# Mutations at the interface of a minibinder and a Campylobacterales toxin

The starting design was an 86-residue minibinder that lay against its target, a toxin from Campylobacterales, using its first strand and second helix.

Starting design: GINVSYDGINIEVKALKADKEKGILEAEVTFTDEKTKEKLTATVIVTMKNDELQVDGDEKYEELSKGRKWVAKELLDELYDKVINN

Target, possibly a single domain of the toxin: MITYGKEKNELLKQSRGIGFEEIIAAIDAGKVLDVYDHPDQVNYSGQKIYVVEALEYVYLIPFICNEEGIFLKTIIPSRKAKKIYKGDTNV

Backbone model:
Amino acid sequence: MITYGKEKNELLKQSRGIGFEEIIAAIDAGKVLDVYDHPDQVNYSGQKIYVVEALEYVYLIPFICNEEGIFLKTIIPSRKAKKIYKGDTNV
Amino acid sequence: GINVSYDGINIEVKALKADKEKGILEAEVTFTDEKTKEKLTATVIVTMKNDELQVDGDEKYEELSKGRKWVAKELLDELYDKVINN
């Protein structure tokens, strides 16, 4: 089961025009390009990152996975990840 | 500005000054506590060396970015590309 903070979701929609609904739909559609451990294991031990393609861009999604399921923390746009996983699309 | 909310903090990056010839970006990073709405800012110098973004911030930046520096770096990478490479 995938969950998220409802208040966080509203803030993301207002500021970026993308919310967790689009991210979950992309995950369900198999648009997870990679999964890796959080780069700051000192402060975020056990947290992981989804690399997700959604809405013609690539996002990093920090999440926690426990016995209750997956909790998505936020949505971070990444030009570097888009370039690495999807290549340069400016033709 | 480019921004993200993470761990109760909104991080926003904004270009202050750019030198495209030298590939040097001076940027403002704003950390806003989403509960209290308190804003704190730091200025960083951003360069690119060997395809790696270099962020030179003072003690204020290091303190404010603690635990979320990688997020700030992702936003600064997007800003750098937008301002320096375009």

Along the binder's strand, N3 and S5 made backbone hydrogen bonds to target R16 and T74, while Y6 reached target H38 and Q47. On the helix, W70 nestled among target H38, P39, I49, P62 and I76, and the acidic D77, E78 and D81 surrounded target R79.

All structures and effects were computed, not measured experimentally. Each candidate was made from, and compared with, the best design so far, termed the reference. Mutations always refer to the binder.

## Candidate 1

With Y6→F + E74→K, the predicted interaction suffered. Phenylalanine lacked the hydroxyl for bonding to target H38 and Q47, and lysine reversed the charge beside target S78. The variant could not be placed reliably, and neither mutation could be blamed alone.

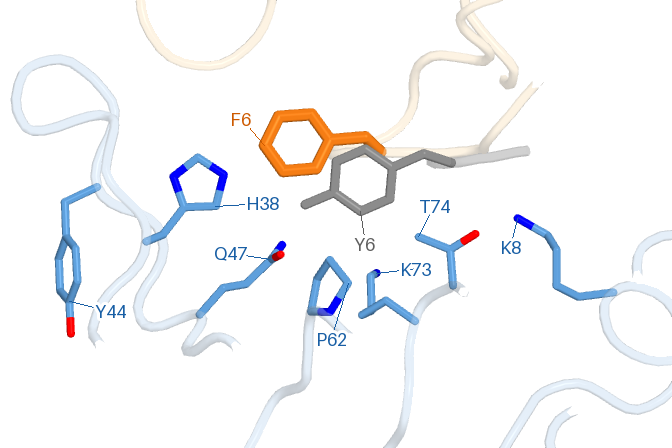
Y6→F near target H38 and Q47, with the old side chain gray, the new one orange and target residues blue. Dashes in these pictures mark polar contacts in a single prediction; a bond that most other predictions lack is treated as absent in the text.

## Candidate 2

D81→H left predicted binding about equally good. Histidine still rested against target R79 but lacked aspartate's salt bridge, while binder E78 gained contact with target S78. That salt bridge therefore appeared dispensable.

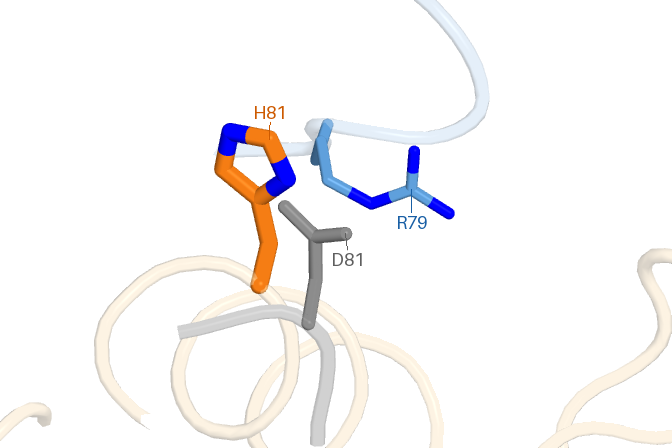
D81→H beside target R79.

## Candidate 3

For V4→L + D81→Y, predicted binding moved downward. Valine had touched target I76, and aspartate had paired with target R79. Either larger side chain may have crowded its site, but no dependable complex emerged to show this.

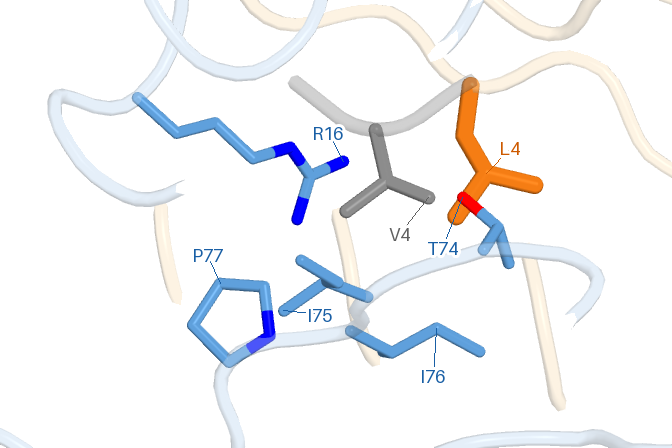
V4→L near target R16, T74 and I76.

## Candidate 4

Relative to the reference, Y6→K lowered predicted affinity. Besides its hydrogen bonds, tyrosine had lain against target P62, K73 and T74. The variant's placement was uncertain, but a flexible cation was plausibly a poor substitute for an aromatic ring next to a target lysine.

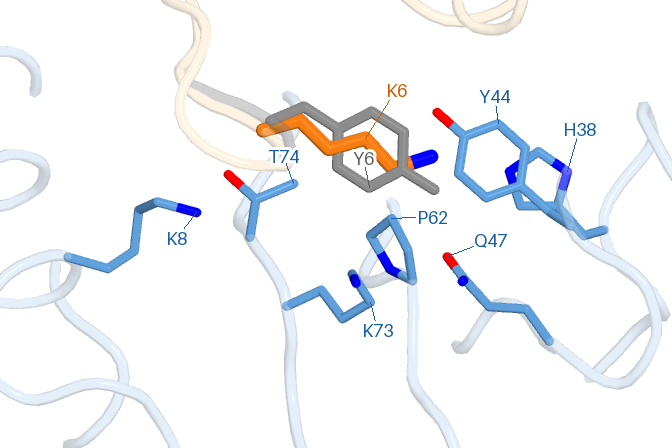
Y6→K laid onto the reference pose, near target H38, P62 and K73.

## Candidate 5

The modelled interaction benefited greatly from E74→N. Asparagine kept the hydrogen bond to target S78 and gave up contact with target L60. Elsewhere, binder K66 engaged target P39 and D40, while binder W70 lost its hydrogen bond to target H38. A short, neutral amide may have satisfied the serine without holding a charge against a partly hydrophobic surface. This candidate became the reference.

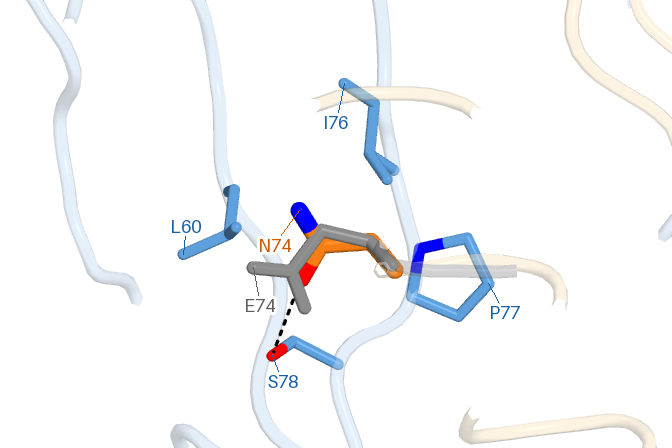
E74→N near target L60 and S78.

## Candidate 6

Y6→S + S65→D made the design a much weaker predicted binder. S6 only grazed target K8 and T74, and the bonds to target H38 and Q47 vanished. D65 hydrogen-bonded to target Y44 but sat near the like charge of target D40. Binder D7 exchanged its bond to target Y44 for a salt bridge with target K73. Either mutation could have contributed.

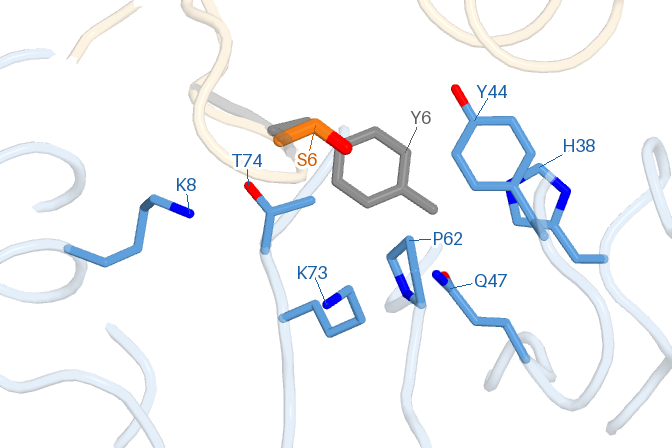
Y6→S near target K8, H38, Q47 and T74.

## Candidate 7

For Y6→S alone, predicted binding moved sharply downward. Serine scarcely reached target T74, forfeiting the hydrogen bonds to target H38 and Q47 and the packing against target Y44, P62 and K73. This mutation thus sufficed for a large loss, probably because the site needed both the ring and a hydroxyl held at its far end.

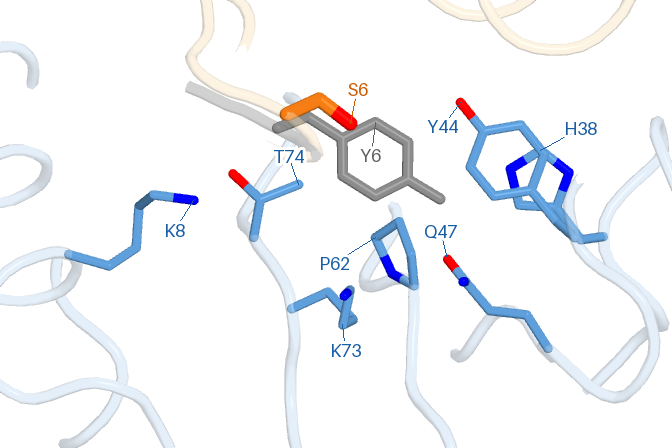
Y6→S among target H38, Y44, Q47 and P62.

## Candidate 8

N10→L kept predicted affinity near the reference baseline. Neither side chain at this second-strand position made lasting contact with the target, consistent with the neutral result. The reference was retained.

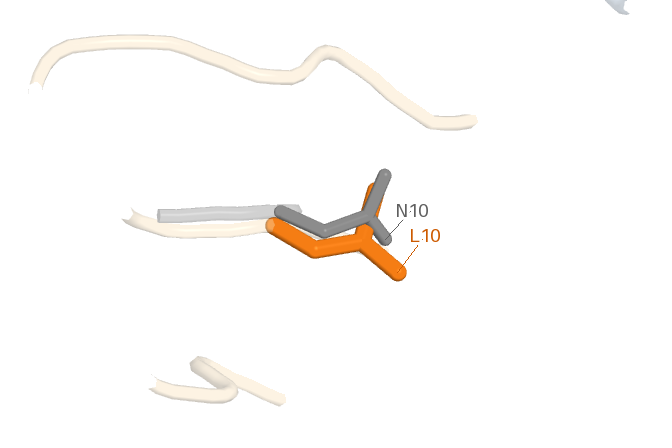
N10→L, with no target residue close enough to draw.

## Candidate 9

With N3→G + D77→L, the predicted interaction suffered badly, and no trustworthy arrangement was found. D77 had formed a salt bridge with target R79 and a hydrogen bond to the backbone of target K80, neither possible for a leucine side chain. Glycine may also have loosened the strand where it bonded to target R16.

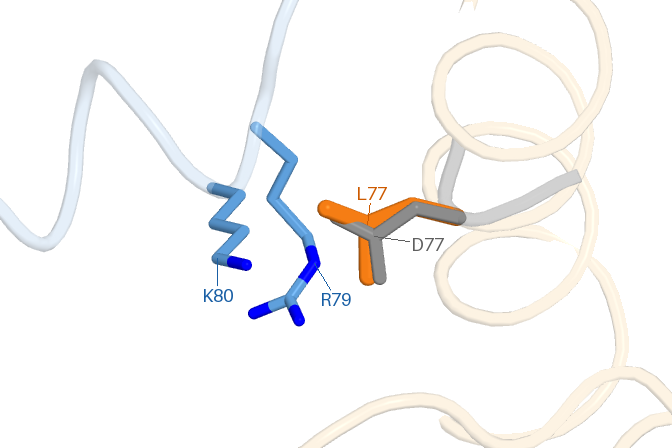
D77→L laid onto the reference pose, beside target R79 and K80.

## Candidate 10

N3→K + V4→I + L75→G left a far weaker binder in the model. K3 lost the backbone bond to target R16, contact at position 4 shifted from target R16 to I76, and G75 lost leucine's light touch on target I76 and P77. Binder D51 and E52 also parted from target K83 and K80. New bonds from binder S5 and E34 to target K8 evidently did not compensate, and glycine may have destabilized the helix.

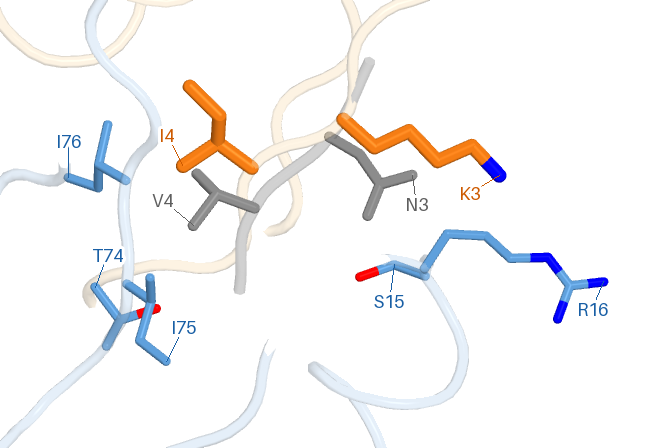
V4→I and N3→K near target R16 and I76.

## Candidate 11

For S5→T + D77→Q + D81→W, expected binding fell steeply. The mutations added a branch beside target K8, removed a charge paired with target R79, and put a bulky ring by that same arginine. Without a credible bound structure, their effects could not be separated.

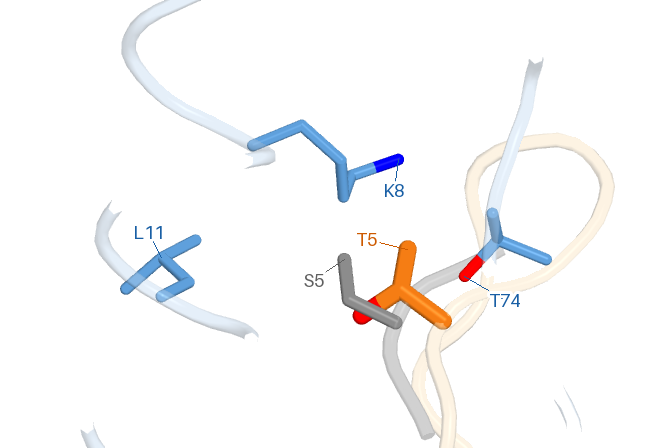
S5→T laid onto the reference pose, near target K8, L11 and T74.

## Candidate 12

Against the reference, L75→E + D77→L greatly lowered predicted affinity, leaving the binding mode unresolved. Glutamate brought charge to a position bordering the nonpolar target I76 and P77, while leucine again removed the carboxylate facing target R79. Either mismatch might have been responsible.

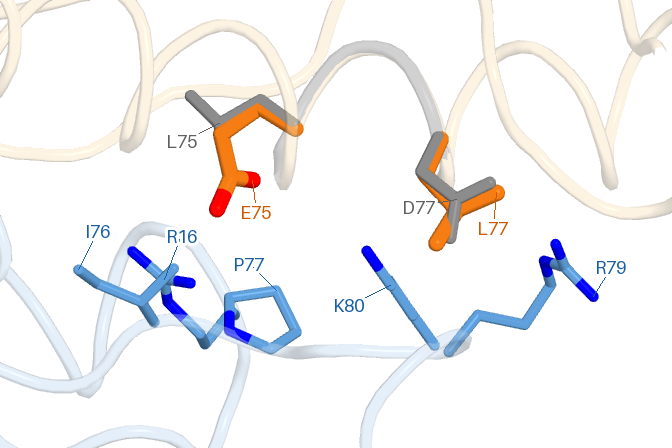
D77→L and L75→E laid onto the reference pose, near target I76, P77 and R79.

## Candidate 13

With N10→L + I11→T + T41→I, the computed interaction benefited. None of these second- and fourth-strand positions engaged the target steadily, before or after, so their contacts did not explain the gain. Binder R68 acquired a hydrogen bond to target Y44, and binder S5 lost its packing against target K8, suggesting an indirect adjustment. All three mutations entered the reference.

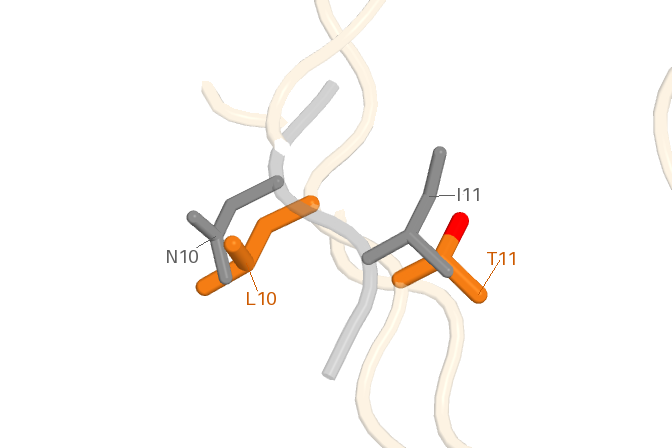
N10→L and I11→T, with no target residue near enough to show.

## Candidate 14

E78→F made the design a weaker predicted binder. Phenylalanine still leaned on target Y57 and P77, but lost glutamate's hydrogen bonds to target Y57 and the R79 backbone. Binder N3, D7 and K66 also lost hydrogen bonds, despite added packing along the first strand. The site seemed to favor a hydrogen-bond acceptor over nonpolar bulk.

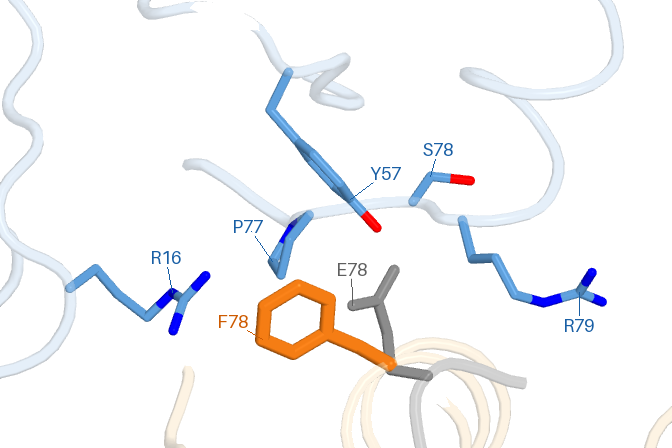
E78→F near target Y57, P77 and R79.

## Candidate 15

For N3→D + S65→T, the predicted direction was strongly downward. D3 preserved the backbone bond to target R16, while T65 lost faint contacts with target D40 and N43. Binder K66 released target P39, and binder D7 switched its bonding from target Y44 to Q47 and K73. Branched threonine may have disturbed the loop before the helix, although it was never tested alone.

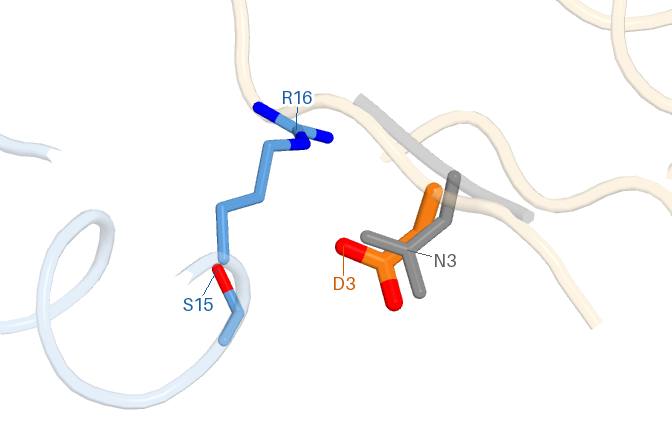
N3→D beside target S15 and R16.

## Candidate 16

Compared with the reference, D77→Y + E78→D raised predicted affinity. Y77 replaced aspartate's polar bonds with packing against target R79 and K80, whose long, cationic side chains can suit an aromatic ring. The shorter D78 gave up glutamate's other contacts, including target Y57, but kept the bond to the target R79 backbone. Binder D81 regained a salt bridge with that arginine, perhaps replacing the one lost. Neither mutation was isolated, and both were carried forward.

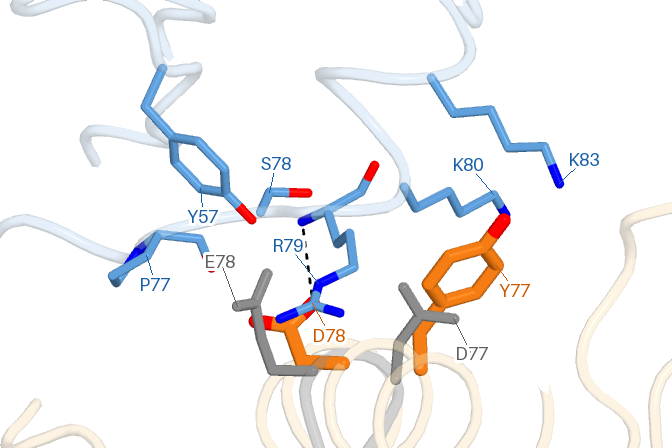
E78→D and D77→Y near target Y57, R79 and K80.

## Candidate 17

With N3→D + E52→N + D78→R, the predicted interaction suffered severely, and the binder found no well-defined position. N3 had bonded through its backbone to target R16, E52 had paired with target K80, and D78 had bonded to the target R79 backbone. Removing two acids and adding arginine beside this basic patch was probably unfavorable, though N3→D may also have contributed.

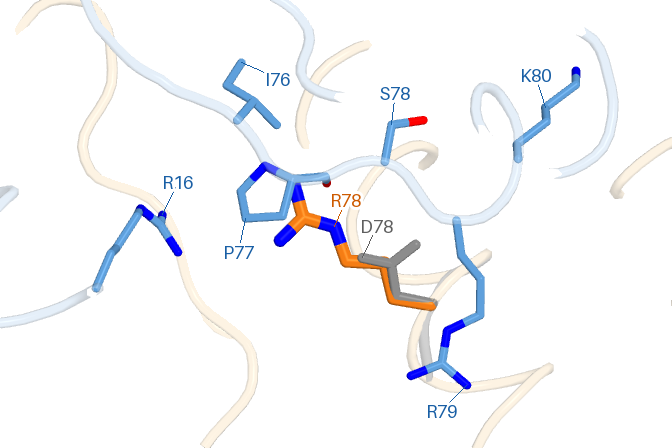
D78→R laid onto the reference pose, near target R16, R79 and K80.

## The final design and what the target favors

Candidate 16 was the best overall, with far better predicted binding than the start. It carried N10→L + I11→T + T41→I + E74→N + D77→Y + E78→D.

Final design: GINVSYDGILTEVKALKADKEKGILEAEVTFTDEKTKEKLIATVIVTMKNDELQVDGDEKYEELSKGRKWVAKNLLYDLYDKVINN

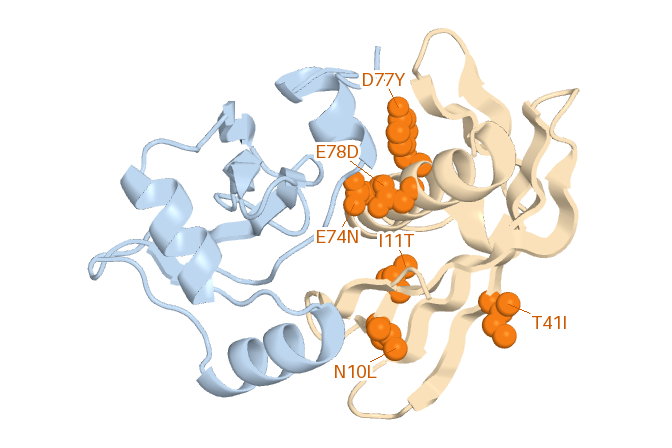
The final complex, with the target pale blue, the binder pale orange and side chains differing from the start as orange spheres.

The predictions favored a first strand held by backbone bonds from binder N3 and S5, with V4 against target I76. Position 6 called for tyrosine, offering both ring packing and a hydroxyl for target H38 and Q47. On the helix, binder W70, never varied, covered target P39, I49, L60 and I76, while a neutral asparagine at 74, facing target S78, gave the only gain traced to a single mutation.

The target's basic R79, K80 and K83 were best matched by binder acids at 51, 52, 78 and 81, together with tyrosine at 77, although histidine had been tolerated at 81. The predictions disfavored small or cationic residues at 6 and loss of the acceptor at 78. Combinations that altered N3, S65 or L75, or placed leucine or glutamine at 77, also fared poorly, though those mutations were never assessed singly.